Antibody replacements against a bacterial putative antibiotic biosynthesis monooxygenase

The target, a putative antibiotic biosynthesis monooxygenase: MPDDSEPMSGYNGGYVDTKILVTLNMIVRPERRSDLLGAMRGILEPSRVERGCLSYRLYQEVQDENAFVLLEEWKTQKDLESHIRTDNQRQLLAIMDLLSEQYEVKFNTVSHTSGMELIENVLKRVGPR

The starting antibody Fv: VH: QVQLVQSGAEVKKPGSSVKVSCKASGYSFTIKDLSWVRQAPGQGLEYLGIIFPRYEYANYNEKFKGRVTITADKSTSTAYMELSSLRSEDTAVYYCARPLGFKKDEEKAPDVWGQGTMVTVSS VL: DVVMTQSPLSLPVTLGQPASISCRSSQSLDKGDGSSYLYWFQQRPGQSPRRLIYKASNRTSGVPDRFSGSGSGTDFTLKISRVEAEDVGVYYCMQELLFSVTFGQGTKLEIK

Structure prediction before any mutation:
Amino acid sequence: MPDDSEPMSGYNGGYVDTKILVTLNMIVRPERRSDLLGAMRGILEPSRVERGCLSYRLYQEVQDENAFVLLEEWKTQKDLESHIRTDNQRQLLAIMDLLSEQYEVKFNTVSHTSGMELIENVLKRVGPR
Amino acid sequence: QVQLVQSGAEVKKPGSSVKVSCKASGYSFTIKDLSWVRQAPGQGLEYLGIIFPRYEYANYNEKFKGRVTITADKSTSTAYMELSSLRSEDTAVYYCARPLGFKKDEEKAPDVWGQGTMVTVSS
Amino acid sequence: DVVMTQSPLSLPVTLGQPASISCRSSQSLDKGDGSSYLYWFQQRPGQSPRRLIYKASNRTSGVPDRFSGSGSGTDFTLKISRVEAEDVGVYYCMQELLFSVTFGQGTKLEIK
């Protein structure tokens, strides 16, 4: 069903129906880690309510407390481009320049999304039966 | 050599605006932040704000938010600080400087300050 | 807001003698790695300020080794081991939290 059973894949049936997955990987200076966490509180929620934002989440690596990934999902390329022009995004970029040892951003066009059925299908093929 | 050269002294009436320029040379203006600081006669230093020209992003000391606007022209490597609704208390020398605070890839290098711009607000 | 309080505000010193300037913050400036974002600036008469010390204890390149910084938490000190005539001026401590910068009131160092 397109309402509840449909995956949140970002399909909208147009030329911009392809979801964009953004990963921003950061290694922050240890002495600036708390500054990053404090600053992100003001950026995360405003970004999450923007048009076409499907997800906007900051993750910290379990084994390296200075390594972070900001994982973003945008419904369309145009929604992403609008986000990039916002003051919150400009602030984030300035924060990264101040706080990061290094960072890398990737923009990924999502051509297909699978769910648990992928795992289930692989397990059928490998199983003894 | 890295230099910050500011515009000349100004005399202003209360209620008017002033726009001080800061021309940078000898470094990559676009990718480096730049801050503004003022000093009233016989008094200490007071922070106004910072600009990141690459991102066209400025952040301001809350005390001055609503009266100060900091901008940058990347094509001329020039930053601007505009202060509006001037009062006699805004009489000060205005400085541009970089960096203000720590940045790892510049940690040992000297900071650079402009020569200062005297702004006198007289009633 | 972080309040930065310097003492003394006026410091007359004999040439060749040591000088010590104290800076106290209203809250800890310590970071997670043991460093503190506390800075010292010098402003000679008629000149723009310049940074002497970054992160509490590190000298900026070109600053003579007679200048040293120390401290952590809320209490910081700038020391000049032997004052020279060129050291006349006003010394400021400064704290930096992301986009938030506060200077102390300044300490005027003069030669007796």

The site spans two largely helical stretches, Arg29 to Ala39 and Asp87 to Leu99, and continues to Tyr103. Antibody residues carry H: (heavy) or L: (light) and are numbered sequentially along each chain; target residues have no prefix. All structures and outcomes here come from computational prediction rather than measurement. Each mutant is made from, and compared with, the best design so far, called the parent.

1. Q: What does H:D33P + H:R54N + L:K31H + L:S35F do? A: Predicted affinity falls sharply. In CDR-L1, histidine trades the lysine's salt bridge with Asp35 for hydrogen bonds to Ser34 and Asp35. L:Phe35 meets Glu31, which loses its hydrogen bond with L:Tyr37. The lost charge pairing may contribute.

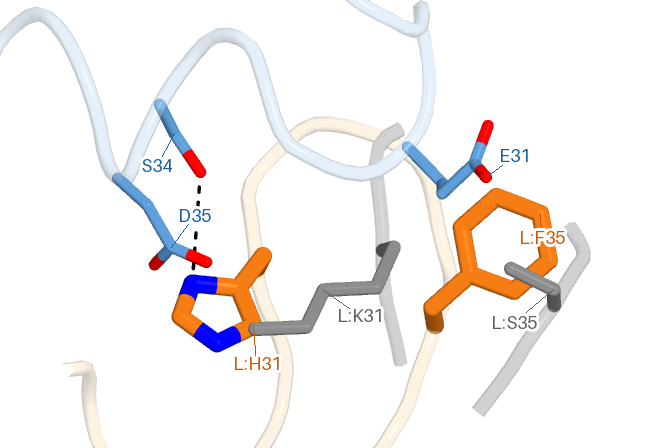
L:K31H + L:S35F beside Glu31, Ser34 and Asp35, with old side chains gray, new ones orange and target residues blue. These views use one predicted model apiece and draw its polar contacts as dashes; the text counts only contacts that most of the models share.

2. Q: How does H:Y55S + H:F102S + L:S35T + L:L98R fare? A: Predicted binding is much weaker. In CDR-H2, serine gives up the tyrosine's contacts with Ala94 and Asp97. In CDR-L3, arginine pairs with Asp35 but leaves Ile95. New salt bridges apparently cannot offset the losses.

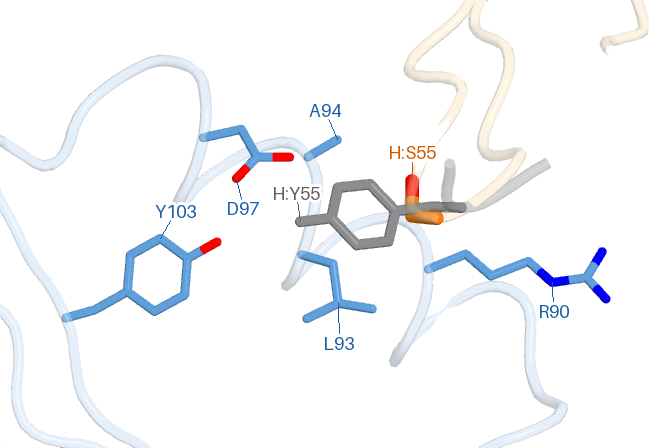
H:Y55S with Arg90, Leu93, Ala94 and Asp97.

3. Q: What follows from H:F52W + L:L97Y + L:L98Q + L:F99Y? A: This mutant is far inferior by the score. In the parent, H:Phe52, L:Leu98 and L:Phe99 cover hydrophobic Ala94, Ile95 and Leu98. Larger or more polar groups may fit poorly there, but the mutant cannot be placed reliably enough to tell.

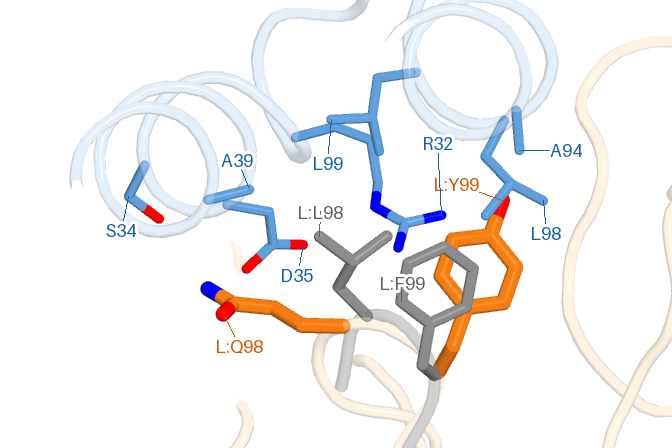
L:L98Q + L:F99Y overlaid on the parent's pose, near Asp35, Ala94 and Leu98.

4. Q: And H:Y55F + H:Y57H + L:E96D + L:F99L? A: Predicted affinity falls steeply. The parent's aromatic rings lie along the helix from Asp87 to Leu98, while L:Glu96 pairs with Arg32. The mutant's modelled position is too uncertain to show which contacts survive.

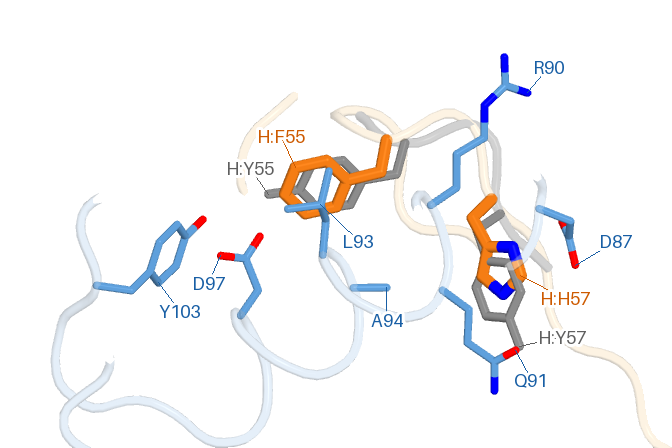
H:Y55F + H:Y57H with Asp87, Arg90, Ala94 and Asp97.

5. Q: What comes of H:F102P + H:K104P + L:K31R? A: Predicted binding is about unchanged, and the parent stays. In CDR-H3, H:Phe102 has only marginal contacts to lose, and H:Pro104 exchanges a salt bridge with Glu101 for packing against Arg29. L:Arg31 preserves the lysine's charge pairing with Asp35.

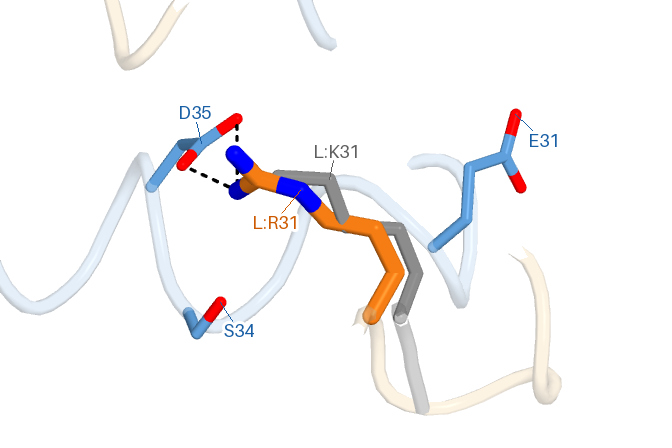
L:K31R with Glu31, Ser34 and Asp35.

6. Q: How does H:F52Y + H:Y57N + H:K103N + L:S35K compare? A: By the score it is far inferior, and no dependable model of the complex emerges. Asparagine removes the H:Tyr57 ring that rests against Asp87, Arg90, Gln91 and Ala94, a plausible cost that cannot be separated from the other replacements.

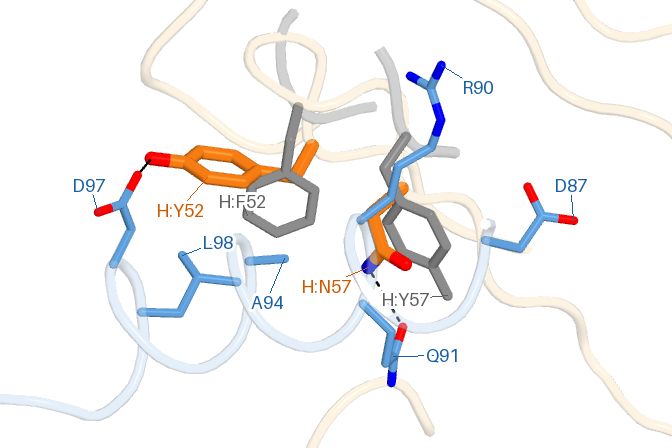
H:F52Y + H:Y57N with Arg90, Gln91, Ala94 and Leu98.

7. Q: What does H:E56D + H:K103R + H:K104P do? A: Predicted affinity rises, making this the parent. The shorter H:Asp56 keeps the salt bridge to Arg90. H:Arg103 lies against Leu98, whereas lysine only grazed the target, and proline again meets Arg29. Since mutant 5 carries that proline without a net gain, the other replacements may matter more.

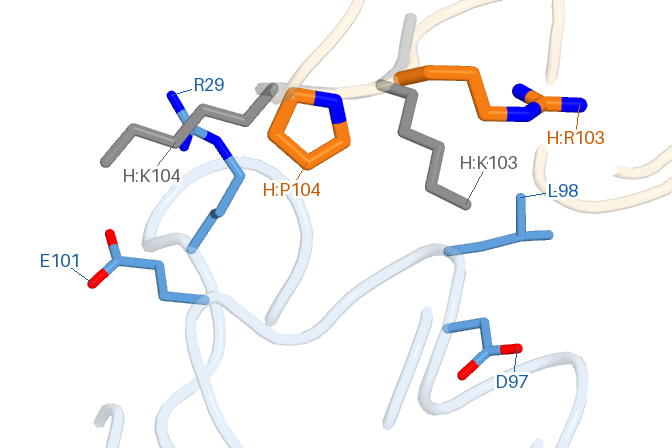
H:K103R + H:K104P with Arg29, Asp97, Leu98 and Glu101.

8. Q: What about H:A109L + L:K31R + L:G32E + L:S35V? A: Predicted binding is stronger, and all four carry forward. Where glycine made no lasting contact, L:Glu32 hydrogen-bonds to Ser34 and, backbone to backbone, to Glu31. L:Arg31 retains the Asp35 salt bridge, while H:Leu109 and L:Val35 stay off the target. Closer engagement by CDR-L1 is the likeliest explanation.

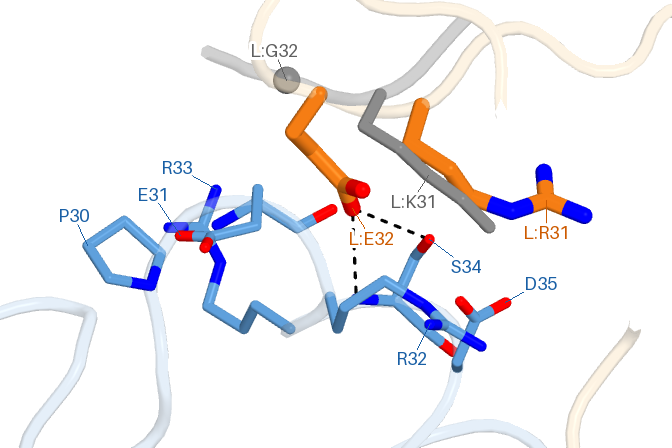
L:K31R + L:G32E beside Pro30 through Asp35.

9. Q: How does H:D56E + H:F102P + H:D105K + L:E32S fare? A: Predicted affinity falls. The salt bridges from H:Asp56 to Arg90 and H:Asp105 to Arg29 disappear, and L:Ser32 bonds to the Pro30 backbone instead of Glu31 and Ser34. H:Phe102 now nestles against Arg29, Glu31, Arg32 and Leu99 in the parent, so proline probably sacrifices more than in mutant 5.

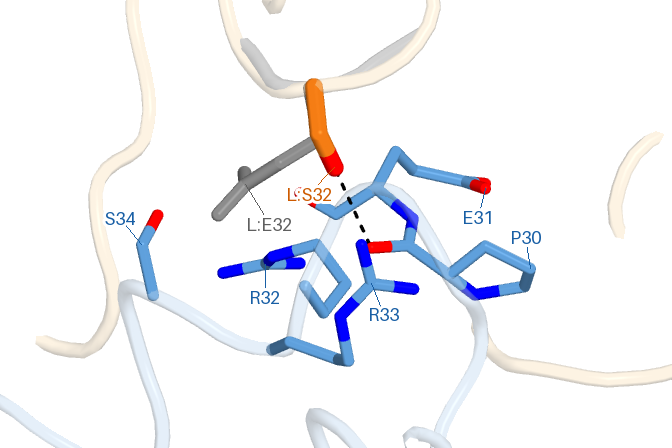
L:E32S beside Pro30 through Ser34.

10. Q: What happens with H:I31S + H:D33S + H:F102P? A: The mutant is inferior by the score. The CDR-H1 positions have little contact to surrender, but proline again removes the packing of H:Phe102, and nearby H:Arg103 leaves Leu98. This suggests the ring matters in this parent, though it is never replaced alone.

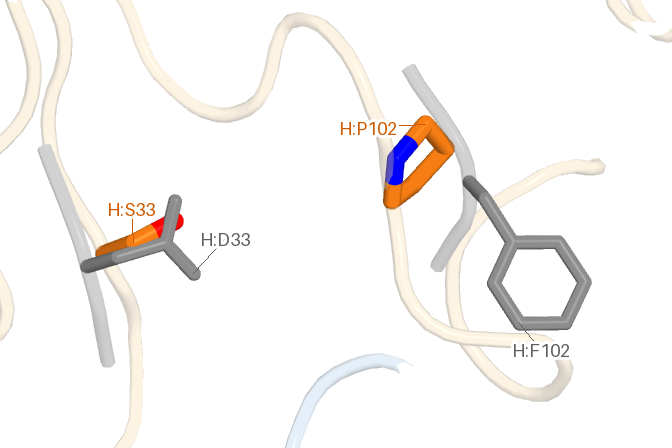
H:D33S + H:F102P, with the parent overlaid on the mutant's pose and no target residue near enough to draw.

11. Q: And H:G101F + H:D111P + L:D33G + L:L97S? A: Predicted affinity rises, and this mutant becomes the parent. H:Phe101 adds a hydrophobic ring against Leu98, where glycine offered no contact. L:Gly33 removes a negative charge beside Glu31, presumably easing repulsion. Either could contribute; H:Pro111 stays off the target and L:Ser97 only brushes Arg32.

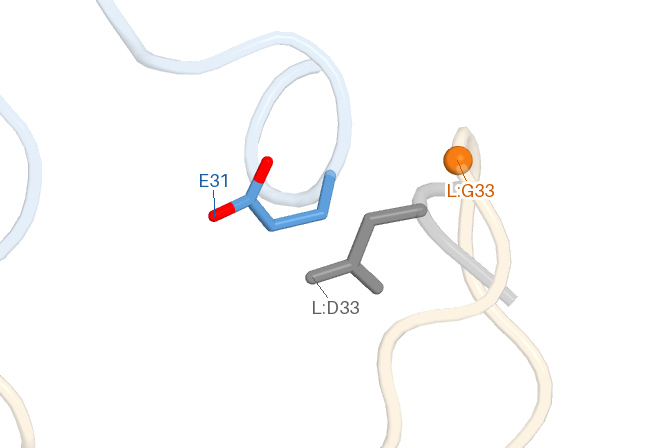
L:D33G beside Glu31.

12. Q: What follows from H:Y55R + L:R31K + L:E32A + L:E96D? A: Predicted binding is far weaker. H:Arg55 gains a salt bridge with Asp97 but loses the backbone hydrogen bond to Arg90, which also parts from H:Asp56. L:Ala32 forfeits the parent's salt bridge with Arg33. L:Lys31 and L:Asp96 keep their charge partners, so the other replacements seem likelier causes.

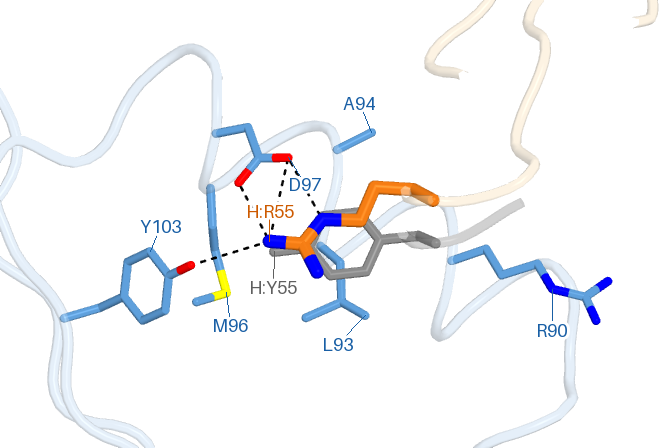
H:Y55R with Arg90, Leu93, Asp97 and Tyr103.

13. Q: How does H:F52Y + H:Y55F + H:R103N + H:P104S compare? A: It is far inferior by the score. Lacking a hydroxyl, H:Phe55 loses the hydrogen bond to Asp97, although H:Tyr52 supplies another. The small polar residues in CDR-H3 abandon the surface from Asp97 to Glu101, which may be the greater loss.

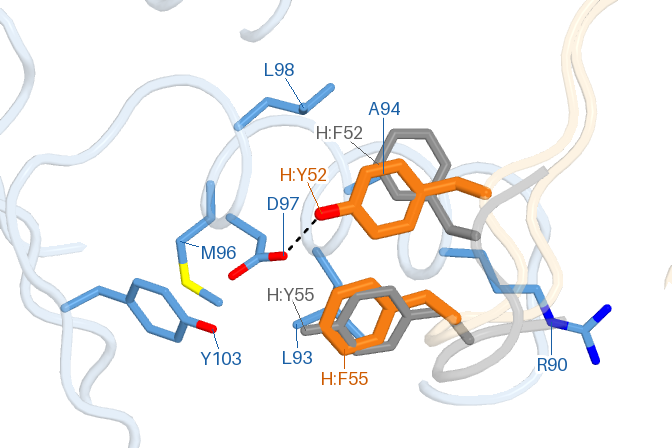
H:F52Y + H:Y55F with Leu93, Ala94, Asp97 and Leu98.

14. Q: What comes of H:D56F + L:E32S + L:F99G? A: A large fall in predicted affinity. Removing the acids breaks salt bridges with Arg90 and Arg33, and glycine erases the contacts of L:Phe99 with Gln91, Ile95 and Leu98. Both lost charge pairing and lost packing probably contribute.

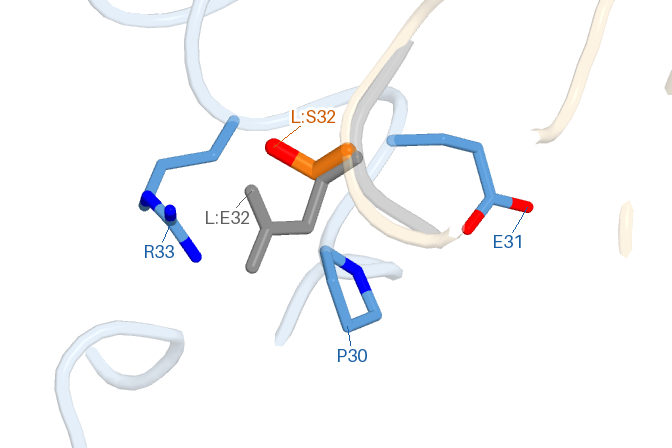
L:E32S with Pro30, Glu31 and Arg33.

15. Q: What about H:R103Y + H:P104Y + L:V35Y + L:L98N? A: Predicted binding is much weaker. The tyrosines all find contacts: H:Tyr103 with Leu98, H:Tyr104 with Arg29 and Glu101, and L:Tyr35 with Glu31. However, polar L:Asn98 loses the leucine's hold on Ile95 and Leu99, and H:Pro104 is no longer there to cover Leu99. Poorer hydrophobic burial may explain the result.

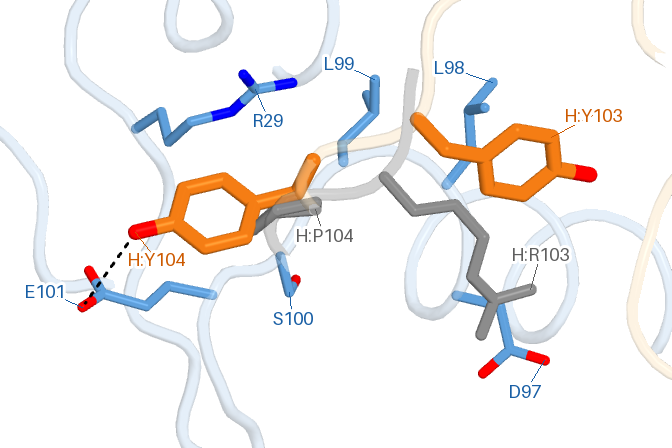
H:R103Y + H:P104Y with Arg29 and Asp97 through Glu101.

The best design overall is mutant 11, which also inherits the replacements of mutants 7 and 8. Its predicted binding is far stronger than the starting antibody's, and its interface is modelled with confidence.

Its sequence: VH: QVQLVQSGAEVKKPGSSVKVSCKASGYSFTIKDLSWVRQAPGQGLEYLGIIFPRYDYANYNEKFKGRVTITADKSTSTAYMELSSLRSEDTAVYYCARPLFFRPDEEKLPPVWGQGTMVTVSS VL: DVVMTQSPLSLPVTLGQPASISCRSSQSLDREGGVSYLYWFQQRPGQSPRRLIYKASNRTSGVPDRFSGSGSGTDFTLKISRVEAEDVGVYYCMQESLFSVTFGQGTKLEIK

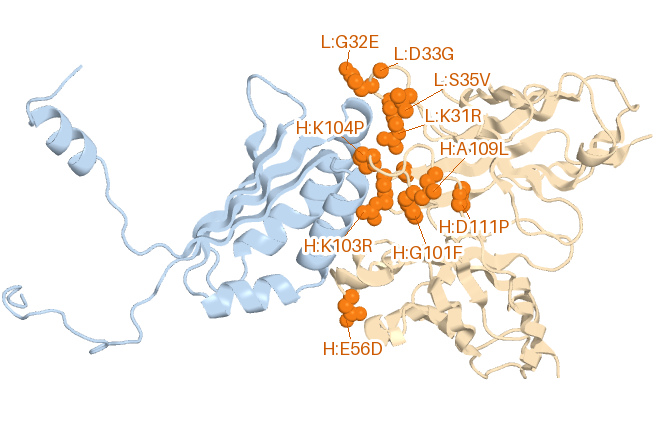
The whole final complex, target pale blue and antibody pale orange, with side chains that differ from the start as orange spheres.

What does this target want? Because replacements always come in groups, each preference is an inference. The predictions favor hydrophobic cover over Ala94, Ile95, Leu98 and Leu99, supplied by H:Phe52, H:Phe101, L:Leu98 and L:Phe99. Alongside, they favor H:Tyr55 and H:Tyr57 against the helix, the former hydrogen-bonding to Asp97, and a CDR-H3 that brings H:Phe102, H:Arg103 and H:Pro104 against Arg29 and the stretch from Asp97 to Glu101.

Around this core, the predictions favor complementary charges: H:Asp56 for Arg90, L:Glu96 for Arg32, L:Glu32 for Arg33, and a basic residue such as L:Arg31 for Asp35. They appear to disfavor L:Asp33 beside Glu31, small or polar residues in place of the core rings and leucine, and new salt bridges gained at the expense of established contacts.